# Tuning a minibinder against dTDP-4-dehydrorhamnose 3,5-epimerase

The target, dTDP-4-dehydrorhamnose 3,5-epimerase: MAIGTQATIFADARIFMPDVYEDDRGFFKETYSTRKYRELGLADEFVQDSVSFSIRNVIRGLHYDRAMSKFVQVLRGKIWDVIVDVRPPSATYLRWQGFYLSEHDHKQLYIPPGFAHGFIALADDVIFSYKHGALYDPATEGAIRWNDPRLGIAWPLVGEPRLSAKDSAAPLFADTGLPPSPH

The starting 71-residue minibinder: MKLTREEFGKKFMKAAQKVFKKVYKKHDDEYSDEAFKEFLKAQLKVFDKLGKYLDPEEAKLYADLLETPNK

Predicted complex (target, then binder):
């Protein structure tokens, strides 16, 4: 019985699959374990846990922080989660990858510092869990518009998404002060 | 005729949304694992049509975004 891992297109972002113990009553899983995950290379010290509740078609993001890693998973429902590398020296700068995460696949995503993050809720009652590797700091955080055409994120939309006013007004990439892609 | 990254992004996002709506409807308005796999395959087909209008280096960058890594 072992925690599974899966690579992403980014060298330092990873999918984890916890050991899930099922029987005819349901299941039990450890959603995080410091020792077990450290042995798999997840050595971050998470300092804050958060939960969000989202109705279908809500988009949250894109939010980035140069100092904060995140470890995220769906406790109820399903989402399409997206991360964008916004570290200018990175070989994968401005590349993105999307992930289908659900309560039934149990997938967990480790997001390194310097990635922009967002998701769309694909079920009516989504409960999404975050562990944060740093506390909020306005000096290191930022945002990018969810539908920025330079990023070209292919959200699985079936209509108009619902966003907070703050996320709707996030700057386009060109207005973030981040340098353009060298490509 | 080449597309800028921004022009490509606008076209790609719009085309992908159309395809996803069709896949969603085909799967009885449900987001199943099967629907999502079909969506990813359809995204790749949209990219195959539009990616040829990007510079080759840009095309490779976007192609990597759409594939699930093999282990």
């Amino acid at each position: 019985m072992a925690i599974g891992t899966q690579a992403t297109i980014f060298a330092d972002a990873r999918i984890f699959m916890p050991d899930v113990y099922e029987d005819d009553r349901g299941f039990f899983k450890e959603t995080y374990s410091t020792r077990k995950y450290r042995e798999l290379g997840l050595a971050d010290e998470f300092v804050q846990d958060s939960v969000s509740f989202s109705i279908r078609n809500v988009i949250r993001g894109l939010h980035y922080d140069r100092a904060m890693s995140k470890f995220v998973q769906v406790l109820r429902g399903k989402i399409w989660d997206v991360i964008v590398d916004v570290r200018p020296p990175s070989a994968t700068y401005l590349r993105w990858q999307g992930f289908y995460l659900s309560e039934h696949d149990h997938k967990q995503l480790y997001i390194p510092p310097g990635f922009a993050h967002g998701f769309i809720a694909l079920a009516d009652d989504v409960i999404f869990s975050y562990k944060h590797g740093a506390l909020y700091d306005p000096a290191t955080e930022g945002a990018i518009r969810w539908n920025d055409p330079r990023l070209g994120i292919a959200w699985p939309l079936v209509g108009e998404p619902r966003l907070s006013a703050k996320d709707s007004a996030a700057p386009l990439f060109a207005d973030t002060g981040l340098p353009p892609s060298p490509h | 005729m080449k597309l800028t990254r921004e022009e490509f992004g606008k076209k790609f996002m719009k085309a992908a949304q159309k395809v996803f709506k069709k896949v969603y409807k085909k799967h009885d308005d449900e987001y199943s694992d099967e629907a999502f796999k079909e969506f990813l395959k359809a995204q790749l087909k949209v990219f195959d049509k539009l990616g040829k209008y990007l510079d080759p280096e840009e095309a490779k960058l976007y192609a990597d975004l759409l594939e699930t890594p093999n282990k």

The site combines a target loop, Asn147 to Val158, with strands carrying Lys78, Trp80, Arg95, Trp96 and Tyr100. The binder's first helix lies along the loop, while its second and third also reach the strands. All structures and binding changes here are computational predictions, not laboratory observations.

Each variant makes one binder mutation in the template, meaning the best design so far.

## 1. Lys10 to Phe

Against the template, Lys10 to Phe is predicted to bind worse. The lysine, in helix 1, rests against target Pro149, whereas the variant cannot be placed reliably. Aromatic rings often suit proline, but that pairing brings no apparent benefit here, and Lys10 stays.

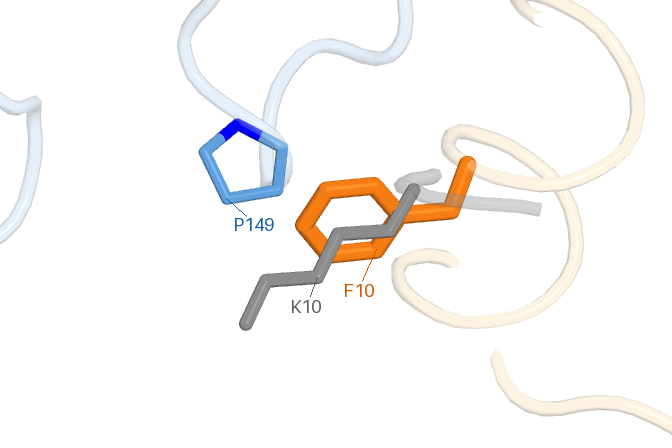
Lys10 (gray) to Phe (orange), beside target Pro149 (blue). In every panel, a dashed line is a polar contact in that particular model; the description keeps to bonds found in a majority of the models.

## 2. Asp64 to Glu

The predicted binding outcome for Asp64 to Glu is a loss. Asp64, in helix 3, forms a salt bridge with target Arg95; with glutamate, the binder's position becomes uncertain. Since the charge is unchanged, side-chain length probably matters.

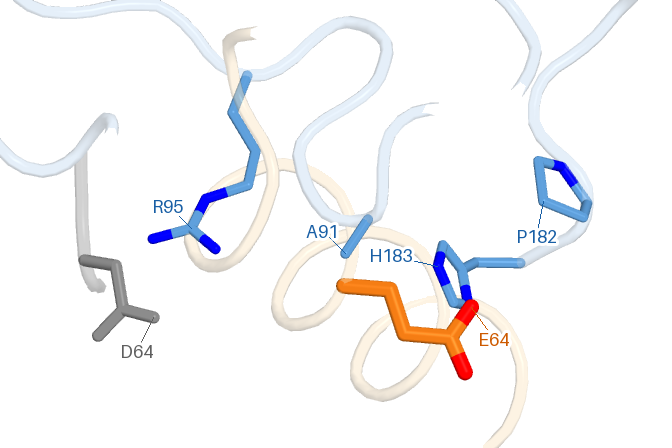
Asp64 to Glu, overlaid on the earlier pose, with target Ala91, Arg95, Pro182 and His183.

## 3. Pro69 to Asn

Pro69 to Asn gives a modelled interface likely better than the template's. In the binder's tail, proline lies against target Thr8, while asparagine only grazes target Gln97 and Gly98. Such light contact hardly explains the gain, though removing proline's rigid ring may let the tail settle along the strand. This variant becomes the template.

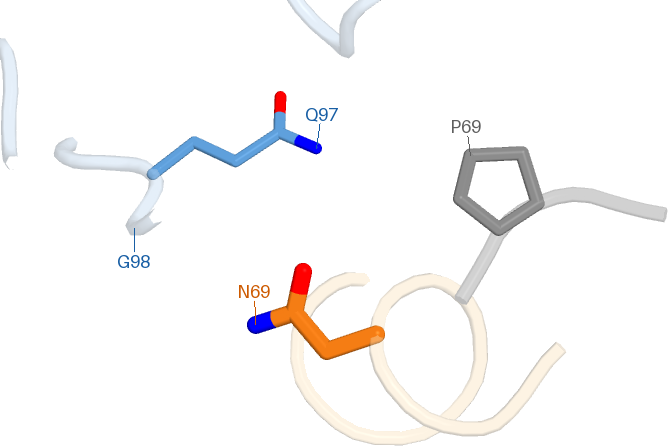
Pro69 to Asn near target Gln97 and Gly98, with the old binder overlaid on the new pose.

## 4. Glu58 to Tyr

Glu58 to Tyr is expected to make binding far weaker. The helix 3 glutamate just brushes target His183, and the variant has no dependable placement. So slight a contact leaves the large loss unexplained. Glu58 is kept.

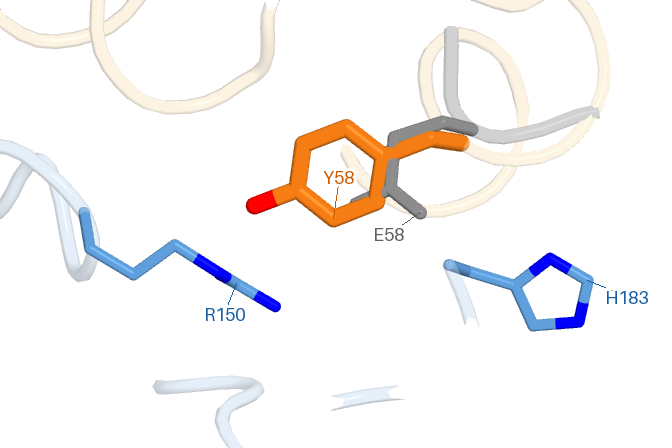
Glu58 to Tyr, overlaid on the earlier pose, with target Arg150 and His183.

## 5. Glu6 to Leu

Glu6 to Leu carries a predicted affinity loss. In helix 1, glutamate touches target Pro149, and leucine touches both Pro149 and Arg150. The added packing may not repay the loss of a negative charge near that arginine, which formed a salt bridge with Glu6 in the starting design.

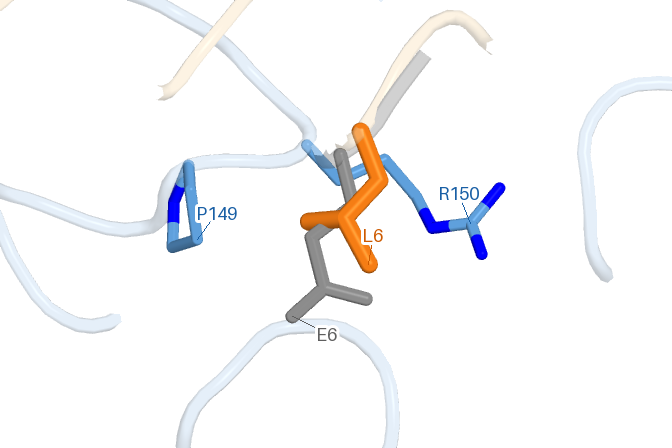
Glu6 to Leu, with target Pro149 and Arg150.

## 6. Tyr24 to Trp

Compared with the template, Tyr24 to Trp comes out worse in the prediction. Either ring reaches from helix 1 to target Val158, but only tyrosine hydrogen-bonds to target Arg56. A larger aromatic surface seems a poor exchange for that bond.

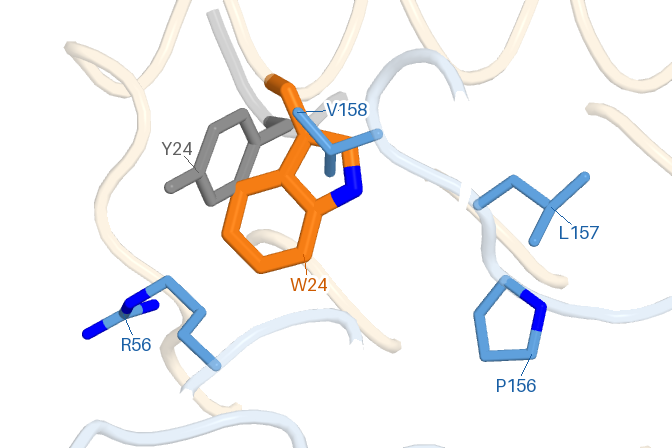
Tyr24 to Trp, with target Arg56 and Pro156 to Val158.

## 7. Phe39 to Met

For Phe39 to Met, the computed outcome is a wash. Phenylalanine, in helix 2, sits against target Pro156, while methionine makes no lasting contact. Shifts elsewhere may compensate: binder Phe20 trades target Leu157 and Val158 for Trp155, and binder Lys21 picks up Val158. The template keeps Phe39.

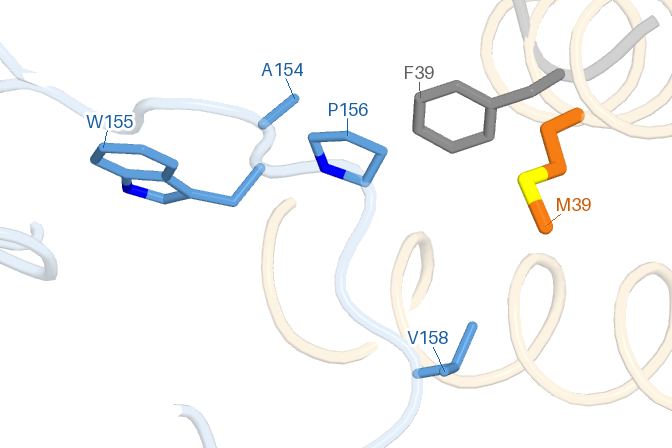
Phe39 to Met, with target Ala154, Trp155, Pro156 and Val158.

## 8. Phe12 to Tyr

With Phe12 to Tyr, the modelled interface is likely far worse. The helix 1 phenylalanine leans on target Ala154, and the variant finds no convincing fit. Tyrosine adds only a hydroxyl, suggesting that this spot lacks either room or a partner for a polar group.

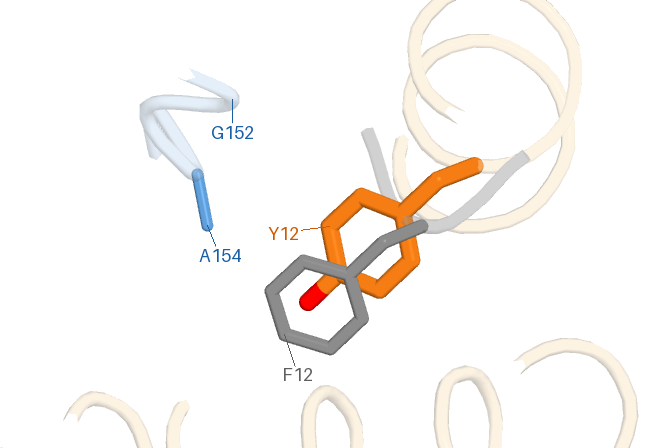
Phe12 to Tyr, with target Gly152 and Ala154.

## 9. Glu6 to Gly

Glu6 to Gly weakens predicted binding. Glutamate's packing against target Pro149 gives way to glancing contact with Pro149 and Arg150. As with leucine, the missing charge may be responsible, and glycine can also loosen a helix.

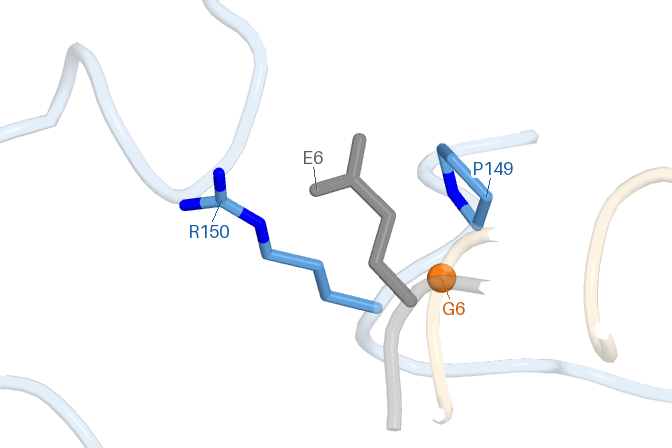
Glu6 to Gly, with target Pro149 and Arg150.

## 10. Tyr24 to Arg

The prediction flags Tyr24 to Arg as an affinity loss. Like tryptophan, arginine keeps the contact with target Val158 but loses the hydrogen bond to target Arg56, whose positive charge may also repel it. Both replacements point to the value of that bond, and Tyr24 stays.

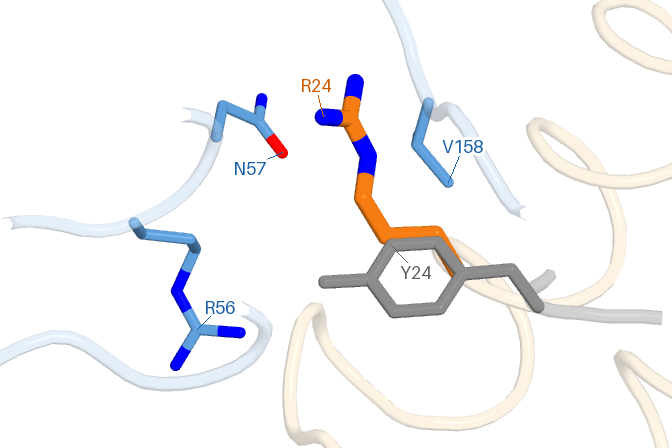
Tyr24 to Arg, with target Arg56, Asn57 and Val158.

## 11. Leu61 to Asp

Set against the template, Leu61 to Asp is predicted to bind better. Leucine, in helix 3, scarcely reaches target Arg95, whereas aspartate forms a salt bridge with it, the likeliest source of the gain. Binder Asn69 also acquires a hydrogen bond to the backbone of target Gly98. Asp61 joins Asn69 in the template.

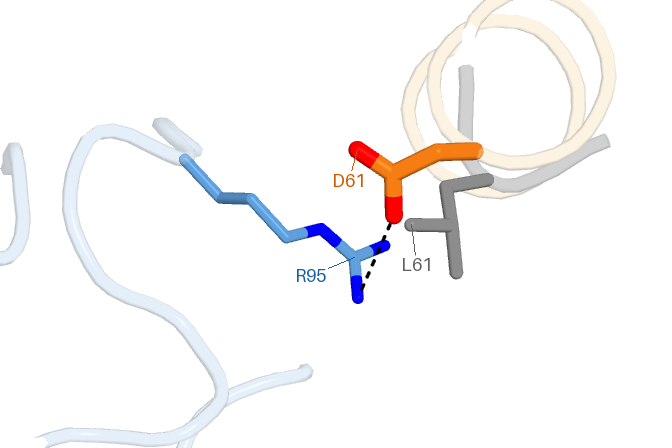
Leu61 to Asp, with target Arg95.

## 12. Tyr62 to Thr

The computed binding outcome for Tyr62 to Thr is a large loss. Tyrosine extends from helix 3 to hydrogen-bond with the backbone of target Gly152; the variant yields no trustworthy arrangement. Threonine also has a hydroxyl, but is probably too short to span the gap.

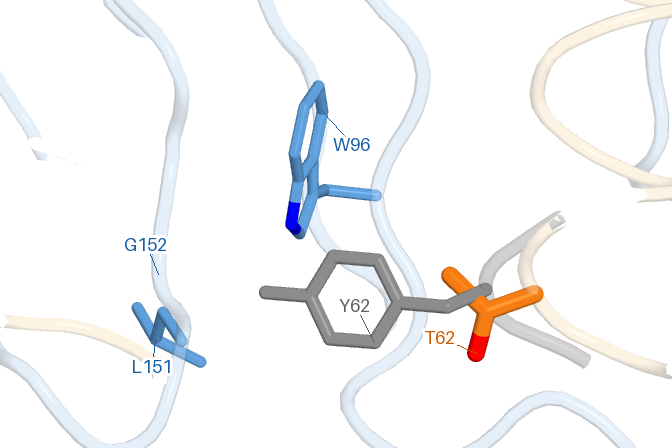
Tyr62 to Thr, overlaid on the earlier pose, with target Trp96, Leu151 and Gly152.

## 13. Met13 to Glu

The predicted interface for Met13 to Glu is likely far worse than the template's. Methionine, in helix 1, nestles among target Asn147, Pro149, Gly152 and Ile153. With glutamate, no clear binding position emerges, plausibly because tucking a charge into this niche costs it favorable contact with water.

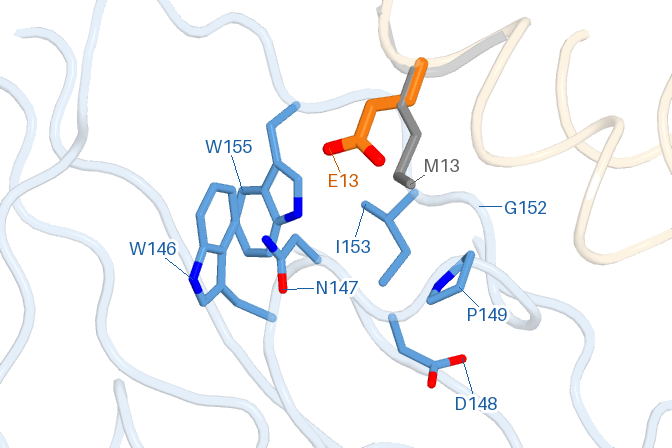
Met13 to Glu, overlaid on the earlier pose, with target residues including Asn147, Pro149, Gly152 and Ile153.

## 14. Tyr31 to Asp

Tyr31 to Asp is expected to leave the binder gripping less tightly. In the loop between helices 1 and 2, both residues touch target Lys78 and Leu122 and hydrogen-bond to Lys78 through their own backbone. Aspartate even adds a salt bridge with target Arg56, but this apparently cannot replace the broad aromatic ring.

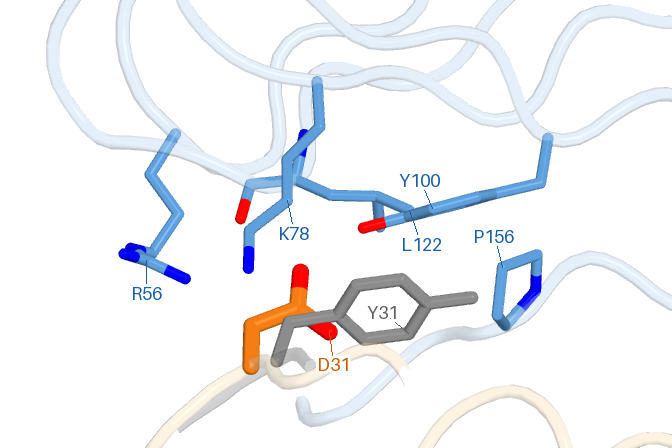
Tyr31 to Asp, with target Arg56, Lys78, Tyr100, Leu122 and Pro156.

## 15. Leu40 to Asp

Leu40 to Asp brings a large predicted affinity gain. The helix 2 leucine has no consistent target contact, and aspartate only skims target Tyr100, so direct contacts do not explain it. The binder may seat differently: its Lys21, Phe36 and Tyr62 gain contacts with target Val158, Leu122 and Trp96, respectively, while its Met13 and Phe20 lose some. Asp40 enters the template.

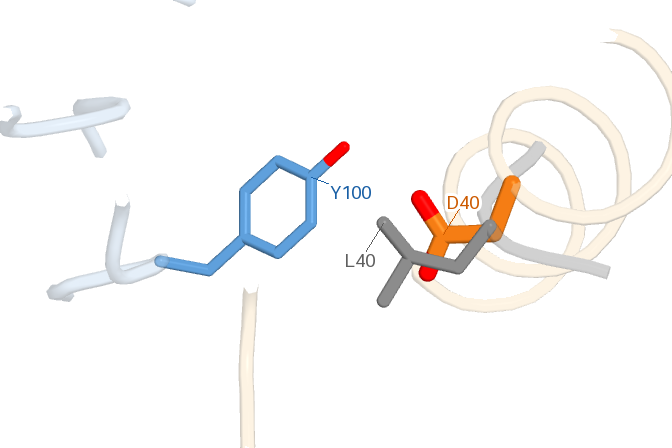
Leu40 to Asp, with target Tyr100.

## 16. Glu6 to Lys

Relative to the template, Glu6 to Lys is computed to bind far worse. Glutamate now lies against target Pro149 and Arg150, while the variant cannot be positioned with confidence. Reversing the charge appears costlier than removing it with leucine or glycine, consistent with repulsion from Arg150.

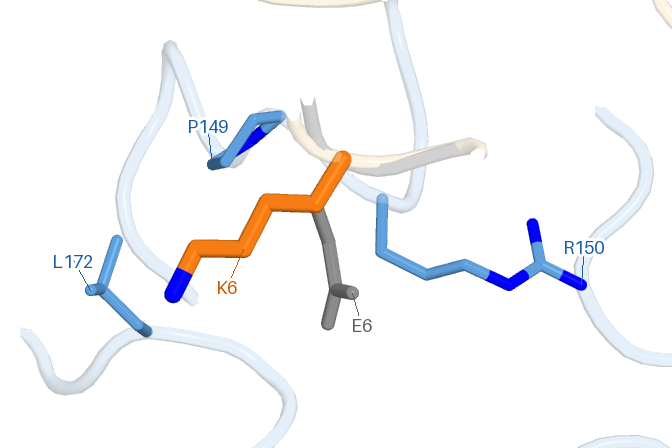
Glu6 to Lys, overlaid on the earlier pose, with target Pro149, Arg150 and Leu172.

## 17. Phe36 to Tyr

For Phe36 to Tyr, the predicted result is a loss. The helix 2 phenylalanine meets target Lys78, Tyr100 and Leu122; tyrosine retains the latter two but loses Lys78. The hydroxyl may nudge the ring out of place, and Phe36 remains.

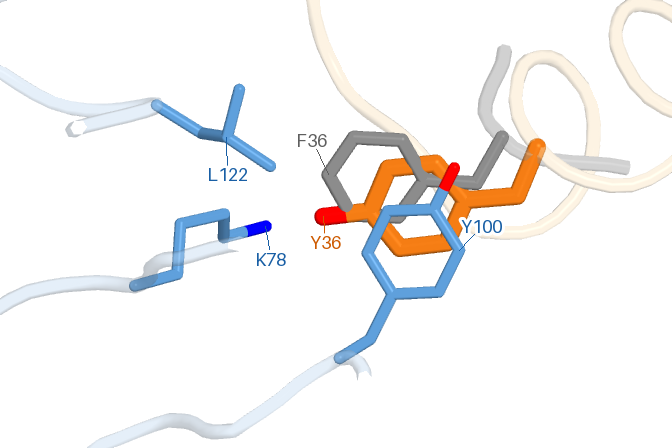
Phe36 to Tyr, with target Lys78, Tyr100 and Leu122.

## The final design

The best design combines Pro69 to Asn, Leu61 to Asp and Leu40 to Asp. It is predicted to bind far better than the start, with a confidently modelled interface.

Its sequence: MKLTREEFGKKFMKAAQKVFKKVYKKHDDEYSDEAFKEFDKAQLKVFDKLGKYLDPEEAKDYADLLETNNK

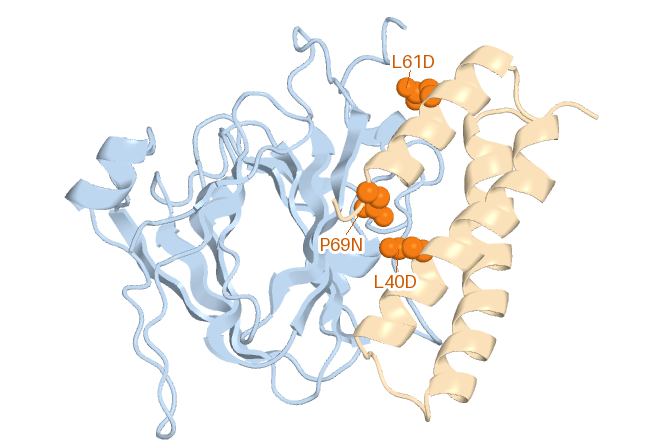
The final complex, with the target pale blue, the binder pale orange and side chains that differ from the start as orange spheres.

## What this target wants

Along the target loop, the predictions favor nonpolar binder side chains at Phe12 and Met13, with Lys10 retained beside target Pro149. Against the strands, they prefer the plain ring of Phe36. Binder position 39 is more forgiving, accepting phenylalanine or methionine.

Tyrosine is favored at binder positions 24, 31 and 62, where it combines packing with hydrogen bonds to target partners including Arg56, Asn57 and the Gly152 backbone, respectively. Acids suit the target's arginines: binder Glu6 near Arg150, and Asp61 and Asp64 near Arg95. Aspartate is also strongly preferred over leucine at binder position 40, for unclear reasons. In the tail, Asn69 is favored over proline, and in the final model both it and binder Asn70 hydrogen-bond to the backbone of target Gly98.

The predictions argue against a positive charge at binder position 6, an acid at 13, added hydroxyls at 12 and 36, a longer acid at 64, tyrosine at 58, and short side chains at 31 and 62.